Our target is the outer membrane lipoprotein Blc from Dyella: MRVPRIFVMALMAMLALPAARAQQLANAPVQQLDLKRYLGEWHEIAHLPMFFQRQCVDTISAAYRSLPDGQVSVHNACRTRDGQMDASDGVARTTPVAGALKVRFAPSWLAWVPWVWADYWVLEVDPEYRWALVGSPSRNYLWVLSRDAHMQRSQFEALRHRAQLRGYPIERLVMSAPLD

Our starting binder is a nanobody: QVQLVESGGGLVQAGGSLRLSCAASGFTSSILVTAWFRRAPGKEREFVAAITSDGRSTYYADSVKGRFTISRDHAKNTVSLQMNSLRPEDTAVYYCAAVTLRFAAPAGFSFRIYWGQGTRVTVSA

Predicted structure:
């Protein structure tokens, strides 16, 4: 019984699995973001460590509010090692890409220094604006944010995995708040 | 303990010169920018000049451009302000300021500013 060459080639193609490649997601900000819904208070669930000593131990939050000039005020607060609450204020400006903001915490007399403007990329936001994944072009900075000071473990692990698929060094993530 | 100590203030006649120095000590974080500010009697504190820690970039208020020069001495860990062609309106307490990184939180880096106690400069007519 002769099997046709076309049938054997089709069967071999169906059985020939390509070598598995690691799935990758683009490291890019969301193209659409409802900024009004993004405003308000966010709690930090986890972050990538920075190159300098971090003073915050827990109770880490960011509050975003509209300014009259169309910019966004940024109020970051945390509890420090001595048990005191510390805070820092900044300004965010929009870019042509909805999920890409530029943020400056340095006072205005430092605005002439280019590196005082940081990229703030909303990589993902919950359809109901209850959580967000925020990153950067370099992949050196990453935040997992929630409207609550906690997050469901399954949701966190899904976000962590998708950050890994974007090339972020998630093994270095530091938890800032509890998982449920 | 973090300290910024200014020196070199005093009384000088108009058209004269003074050199201010700012010595930094006790910093555990790297200083990114050092600046001079001044406060004249009855006025708000105003920016004078700034220099990056590598000494490569400087910035001046318009009122002092061409007359004042900010510089960094890495060996002595000091920042100086050379003030030439002084005018009576330059009369003020001069403050050193140092900028360090503080923390990163959602939205990027936070900076901390440390202030010295100030040194008085009086320019007589």
């Amino acid at each position: 019984m002769r099997v046709p060459r076309i049938f054997v080639m089709a069967l071999m193609a169906m059985l020939a699995l390509p070598a598995a490649r690691a799935q990758q997601l683009a490291n890019a900000p969301v193209q659409q973001l409802d900024l009004k819904r993004y405003l308000g208070e966010w709690h930090e669930i986890a972050h990538l460590p920075m190159f300098f000593q971090r003073q915050c131990v827990d109770t880490i939050s960011a509050a975003y509010r509209s300014l009259p000039d169309g910019q966004v005020s940024v109020h970051n607060a945390c509890r420090t090692r001595d048990g005191q609450m510390d805070a820092s204020d900044g300004v965010a400006r929009t870019t042509p890409v909805a999920g890409a903001l530029k943020v400056r915490f340095a006072p205005s007399w430092l605005a002439w220094v280019p590196w005082v403007w940081a990229d703030y990329w909303v990589l993902e936001v919950d359809p109901e604006y209850r959580w967000a994944l925020v990153g950067s072009p370099s992949r050196n900075y990453l935040w997992v944010l929630s409207r609550d000071a906690h997050m469901q473990r399954s949701q966190f692990e899904a976000l962590r995995h998708r950050a890994q698929l974007r090339g972020y060094p998630i093994e270095r993530l530091v938890m800032s708040a509890p998982l449920d | 303990q973090v300290q910024l100590v200014e020196s070199g203030g005093g009384l000088v006649q108009a058209g004269g010169s003074l050199r201010l120095s700012c010595a930094a000590s006790g910093f555990t974080s790297s200083i990114l920018v050092t600046a001079w500010f001044r406060r004249a009697p009855g006025k708000e504190r105003e920016f004078v000049a700034a220099i990056t820690s590598d000494g490569r970039s400087t910035y001046y208020a318009d009122s002092v451009k061409g007359r004042f020069t900010i510089s960094r001495d890495h060996a002595k860990n000091t920042v100086s302000l050379q003030m030439n062609s002084l005018r009576p309106e330059d009369t003020a307490v001069y403050y050193c300021a140092a900028v360090t990184l503080r923390f990163a939180a959602p939205a990027g880096f936070s900076f901390r500013i440390y202030w010295g106690q100030g040194t008085r400069v009086t320019v007589s007519a």

The site has two parts. The binder's CDR3 lies against target strands bearing E44, A62, N76, W143 and L145, with the target's M50 to C56 loop alongside. Nearby, the target's W109, L110, W112 and W115 form a hydrophobic patch that meets all three CDRs and two framework phenylalanines.

Every structure and binding effect here is a computational prediction, and none is a laboratory measurement. Residues are numbered sequentially along each chain, not by an antibody scheme. Each round mutates the parent, our best binder so far.

If I may ask, does F109I loosen the binder's hold on the target? No, the predicted hold is about the same. Isoleucine keeps this CDR3 position against the target's M50 and F52, though it no longer reaches Y141. The aromatic ring appears dispensable, but with nothing gained, the parent stays.

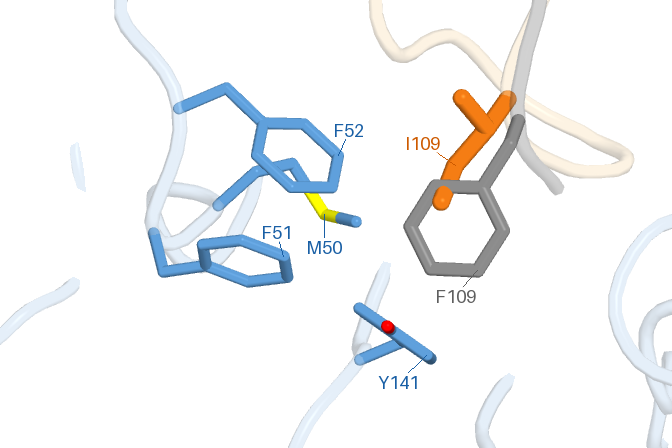
F109I beside target M50, F52 and Y141, with the old side chain gray, the new one orange and target residues blue. These views use one predicted model apiece and draw its polar contacts as dashes; only those that persist from model to model count as bonds in the text.

Up, down or flat: where do G108E and S110I take binding? Down, in the prediction. In the parent, G108 grazes the target's F105, A118 and W143, and S110 hydrogen-bonds to target S88. The variant cannot be placed reliably, so its contacts are unknown. A charge in such hydrophobic surroundings is one plausible problem.

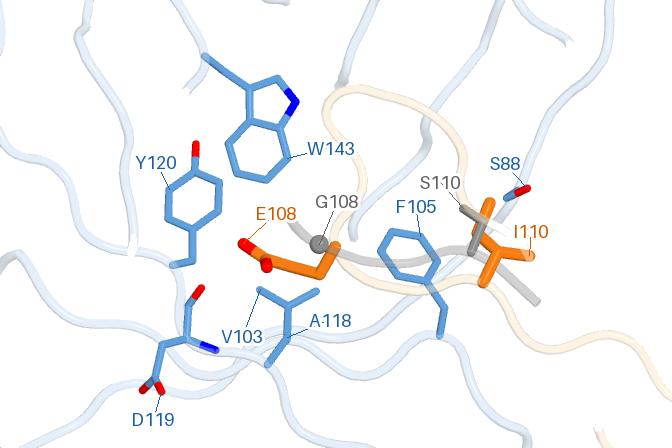
G108E and S110I with target S88, F105, A118 and W143.

Do T52L and P106I cost us anything in binding? No, they bring a large predicted gain, and this becomes the parent. In CDR2, leucine keeps threonine's contact with target W112 and adds V113. In CDR3, isoleucine retains proline's contacts with the target's E44, A62, W143 and L145 and its backbone hydrogen bond to N76, while adding S61. Both may fill hydrophobic space better, but we cannot divide the credit.

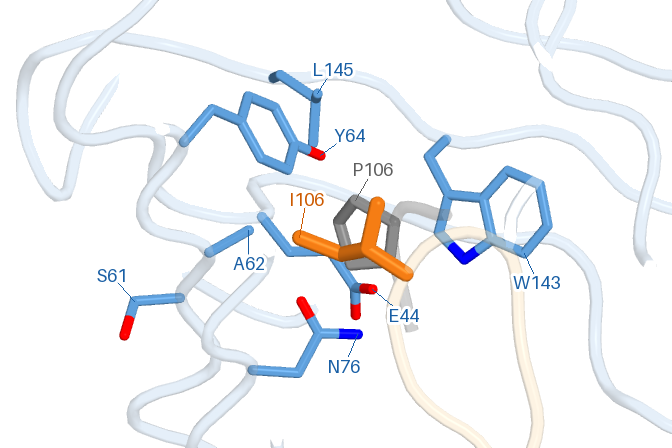
P106I among target E44, S61, A62, N76, W143 and L145.

Does the I106A variant bind less well than the parent? Yes, it is predicted to bind far less well. Alanine keeps the backbone bond to target N76 and still touches W143 and L145, but falls short of E44, S61 and A62. Because this mutation stands alone, we can infer that the bulk of isoleucine matters here.

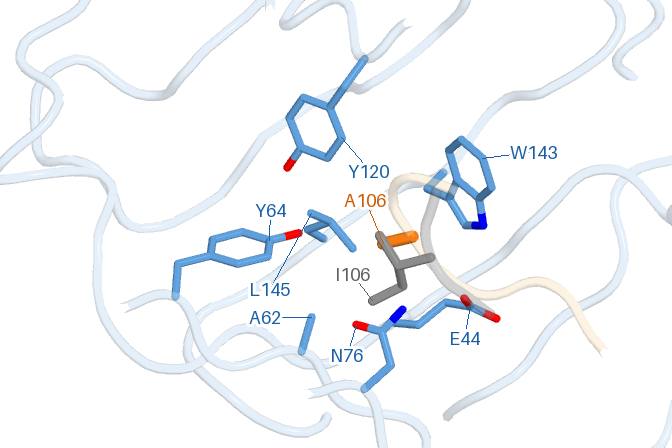
I106A among target E44, A62, N76, W143 and L145.

Do L52Y, R102F and A104T disrupt association with the target? Yes, severely, as modelled. Tyrosine keeps target W112 but loses V113. Phenylalanine gives up arginine's salt bridge to target D86 and rests against Q55. Threonine leaves alanine's place against target M50 and F52 and finds only glancing contacts. Any of these losses could contribute.

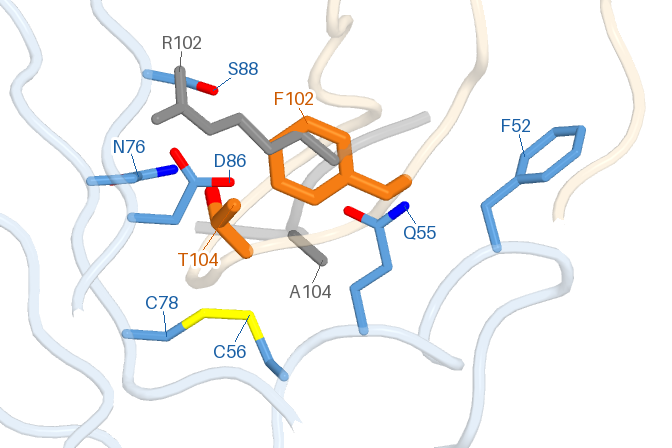
A104T and R102F near target F52, Q55 and D86, with the old binder laid onto the new pose.

Would you expect V99L and S110G to reduce the binder's hold? They do reduce it, in the prediction. Leucine stays on target L110 but trades W109 for P107, while glycine lacks the hydroxyl that bonds to target S88. Glycine might also loosen CDR3, though this round cannot separate the two mutations.

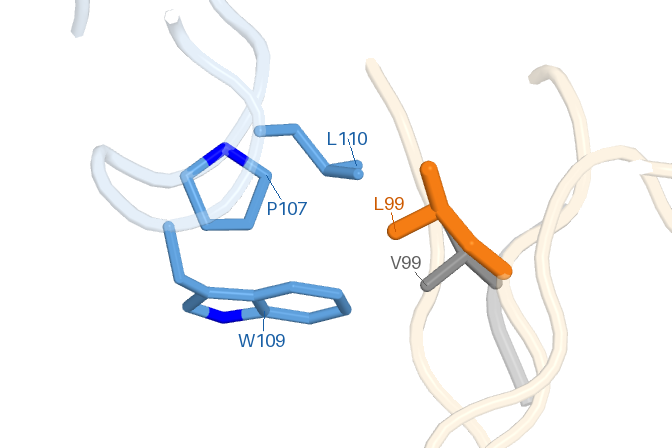
V99L beside target P107, W109 and L110.

Is binding up, down or flat with Y59M, A107G and F111Y? Predicted binding is up, and all three pass into the parent. Methionine lies on target W112, as tyrosine did. Glycine gives up alanine's packing against target Y120 and W143, and the new tyrosine at 111 keeps the target's F105, A106 and W115. Elsewhere, binder L52 gains target W115. These contacts do not clearly explain the improvement or single out a mutation.

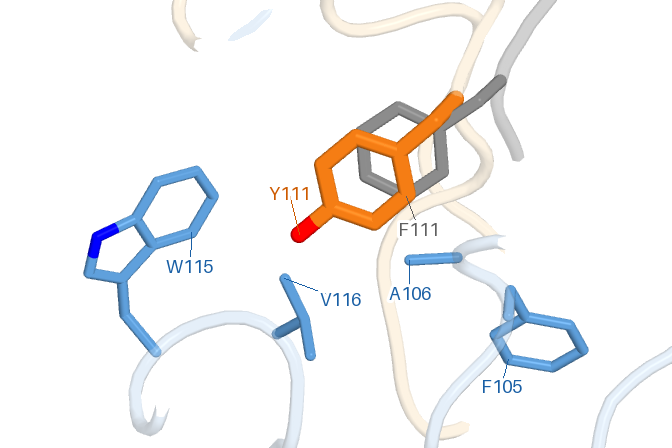
F111Y beside target F105, A106, W115 and V116.

Is there a price for I106F, F109L and I113N? Yes, a large loss of predicted binding. Phenylalanine at 106 reaches target H43 but loses W143 and the backbone bond to N76, suggesting that the ring shifts the loop. Leucine at 109 exchanges the target's M50, F51 and Y141 for F52, and asparagine at 113 keeps target P107 but loses W109. Either could add to the damage.

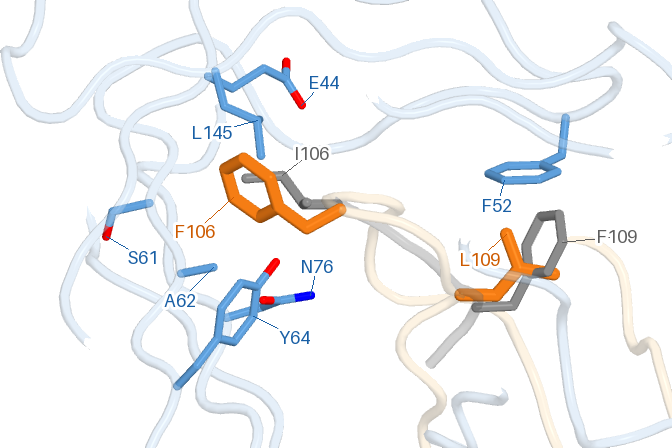
I106F and F109L with target E44, F52, A62, N76 and L145.

Does L101R leave us binding less well than the parent? No, the variant is expected to bind about as well, and the parent stays. Leucine rests against the target's F51 and F52, whereas arginine only brushes F52. That hydrophobic contact looks useful, yet it seems to contribute little.

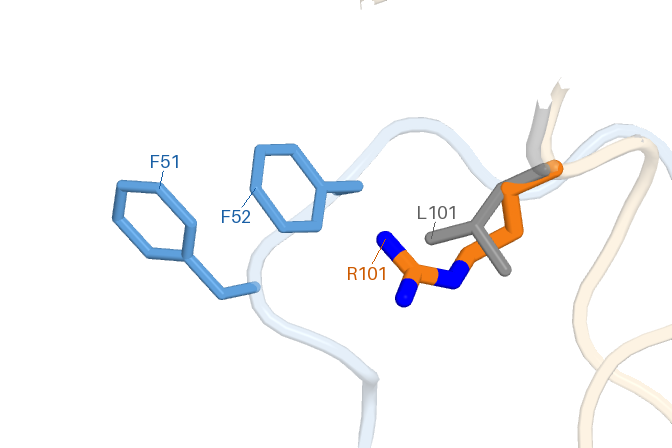
L101R beside target F51 and F52.

Does T58V disturb the association? No, computed association is essentially unaffected, so we keep threonine. The two similarly shaped side chains both skim target W112 from CDR2, which probably explains why swapping a hydroxyl for a methyl matters so little. Notice that binder S110 loses its hydrogen bond to target S88 without evident cost.

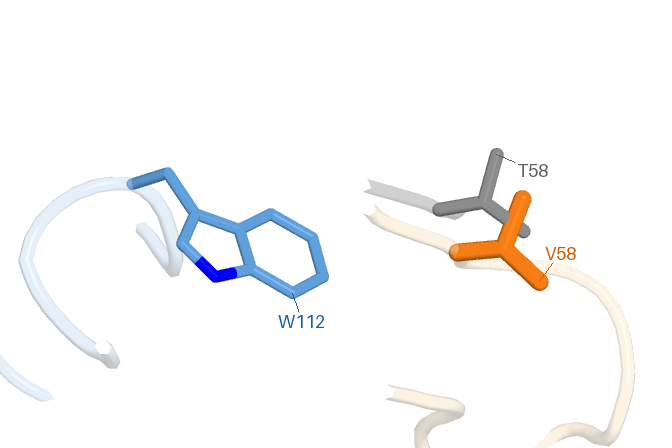
T58V beside target W112.

May I ask whether F109P weakens the hold? It leaves the modelled hold about the same, and the parent stands. Proline gives up the target's M50, F51 and Y141 for a faint touch on F105, and binder L101 also comes away from target F51 and F52. Again, packing on these target aromatics appears optional.

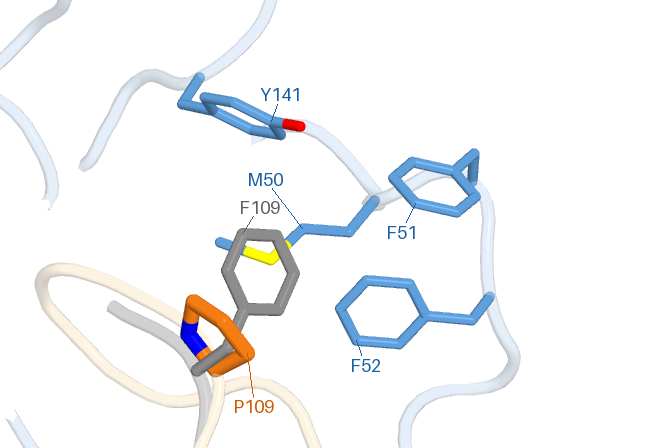
F109P with target M50, F51, F52 and Y141.

Which is it for A35V and G108M: up, down or flat? Predicted binding is far down. Valine touches target W109 as alanine did, but binder F47 loses that tryptophan. Methionine presses against the target's V103, F105 and Y120, where glycine made only light contact with the surface. Added bulk at either position may displace neighbours, so a new contact need not be a gain.

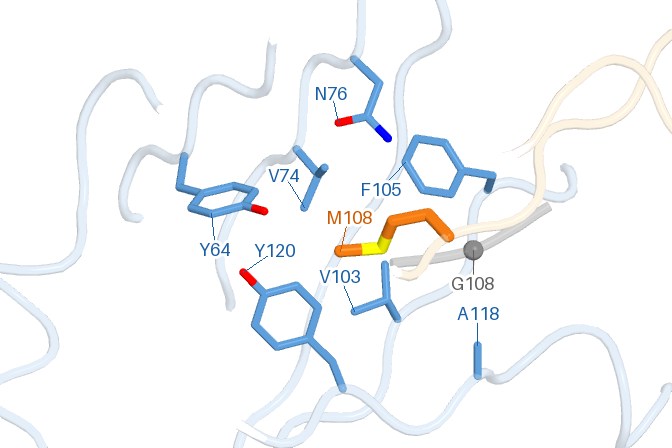
G108M among target V103, F105, A118 and Y120.

Do V33K, A105F and S110L cost us binding? Yes, a great deal, by prediction. In the parent, V33 meets target L110 and W115, A105 meets target N76, and S110 bonds to target S88. The variant has no trustworthy pose to compare. Lysine on a hydrophobic patch is a reasonable suspect, as is crowding in CDR3.

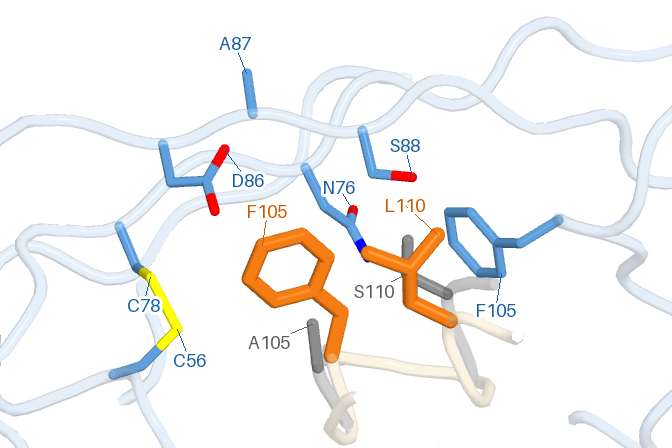
A105F and S110L with target N76, D86, S88 and F105.

Does the A105I variant bind less well than the parent? No, it is predicted to bind better, and it becomes the parent. Alanine touches target N76, whereas isoleucine reaches the ring of target F105, a natural partner for a branched hydrocarbon. Binder R102 also gains a hydrogen bond to target S88, and binder A104 a backbone bond to target Q53, although binder S110 loses its bond. The benefit may come partly from the loop settling differently.

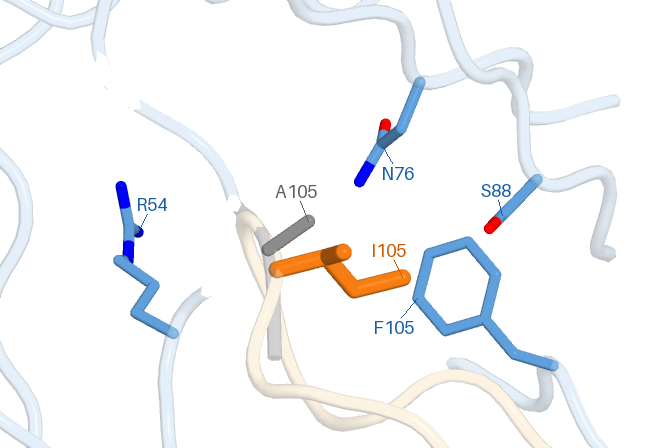
A105I among target R54, N76, S88 and F105.

Do V33I, T58S and S110R disrupt association? Yes, modelled association weakens. Isoleucine keeps valine's contacts with target L110 and W115, and serine, like threonine, hardly meets target W112. The new arginine forms a salt bridge to target D86 and a hydrogen bond to S88, but binder R102 loses those very interactions. It seems to take over its neighbour's partners, though that alone need not explain the decline.

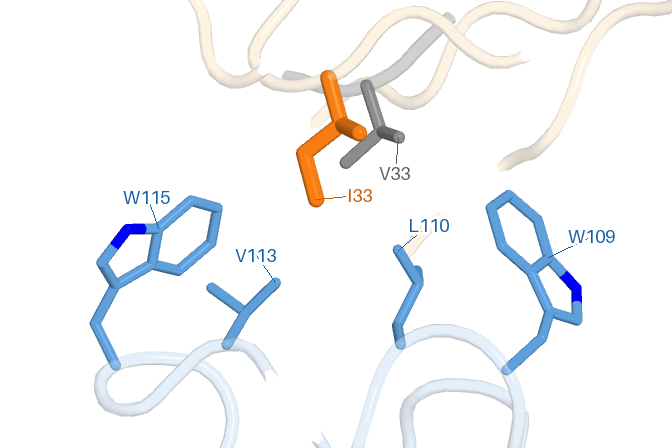
V33I beside target W109, L110, V113 and W115.

Tell me, do L52T, I105A and Y111F reduce the hold? Yes, the predicted hold falls sharply. All three restore starting residues. Threonine loses target V113 and W115, alanine moves from target F105 back to N76, and phenylalanine adds target W115 and V116. Undoing A105I probably accounts for some of the fall, and the shares of the other two remain unresolved.

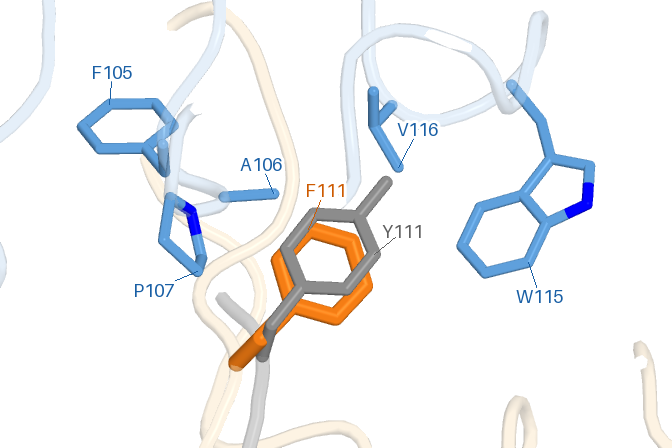
Y111F beside target F105, A106, W115 and V116.

Up, down or flat for Y111L? Computed binding goes down. Tyrosine lies against the target's F105 and A106, while leucine keeps only A106. Phenylalanine at this position also reaches target F105, so an aromatic ring seems to be the useful feature.

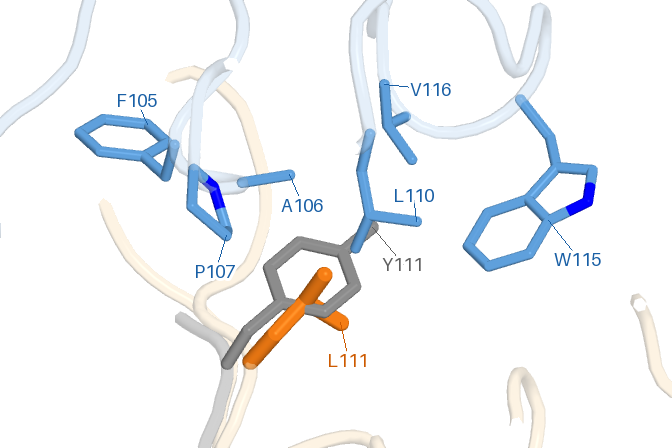
Y111L beside target F105, A106 and W115.

Do we give up any binding with A104V, G107N and F109Y? Yes, the predicted loss is large. Valine loses alanine's backbone bond to target Q53 and most of its contact with M50. Asparagine puts a polar group against target Y120 and W143, which glycine only brushes, and neighbouring binder I106 loses target L145. Tyrosine leaves the target's M50, F51 and F52. Since position 109 tolerates other changes, crowding at 104 or 107 is the likelier explanation.

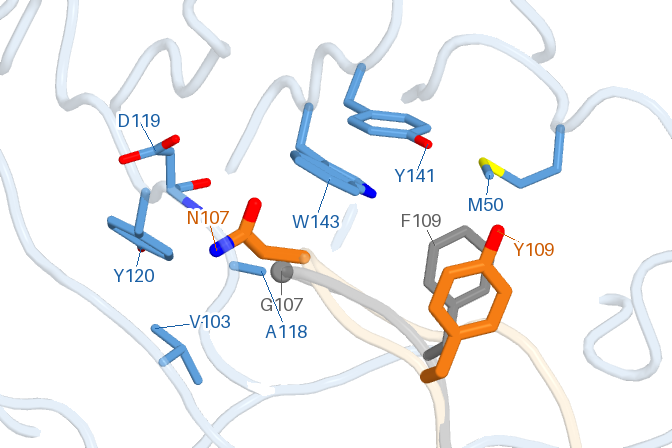
G107N and F109Y with target M50, Y120, Y141 and W143.

The best design overall carries T52L, Y59M, A105I, P106I, A107G and F111Y. It is predicted to bind far better than the start, with a confidently modelled interface.

Here is its sequence: QVQLVESGGGLVQAGGSLRLSCAASGFTSSILVTAWFRRAPGKEREFVAAILSDGRSTMYADSVKGRFTISRDHAKNTVSLQMNSLRPEDTAVYYCAAVTLRFAIIGGFSYRIYWGQGTRVTVSA

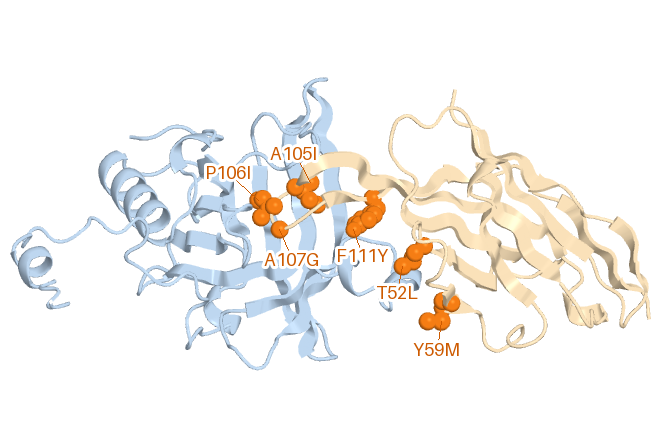
The whole final complex, with the target pale blue, the binder pale orange and side chains that differ from the start as orange spheres.

So what does this target want from a binder? The predictions favor branched hydrophobic side chains in the middle of CDR3: isoleucine at 105 against target F105, and isoleucine at 106 against target A62, W143 and L145, with its backbone bonded to N76. Alanine does worse at both, and phenylalanine at either appears only in losing combinations. They also favor an aromatic ring at binder position 111.

With less direct evidence, they favor binder L52 on the target's W112, V113 and W115, and binder R102 paired with target D86. The binder's L32, V33, A35, F37, F47, M59 and V99 complete the hydrophobic cover over the tryptophan patch, while positions 58, 101 and 109 tolerate the single mutations tried.

The predictions lean against enlarging the binder's small A35, A104, G107 and G108, putting charge at 33 or 108, or replacing S110, although each of those warnings comes from mutations made together. What they favor is a CDR3 with snug hydrophobic side chains at 105 and 106 and small residues on either side.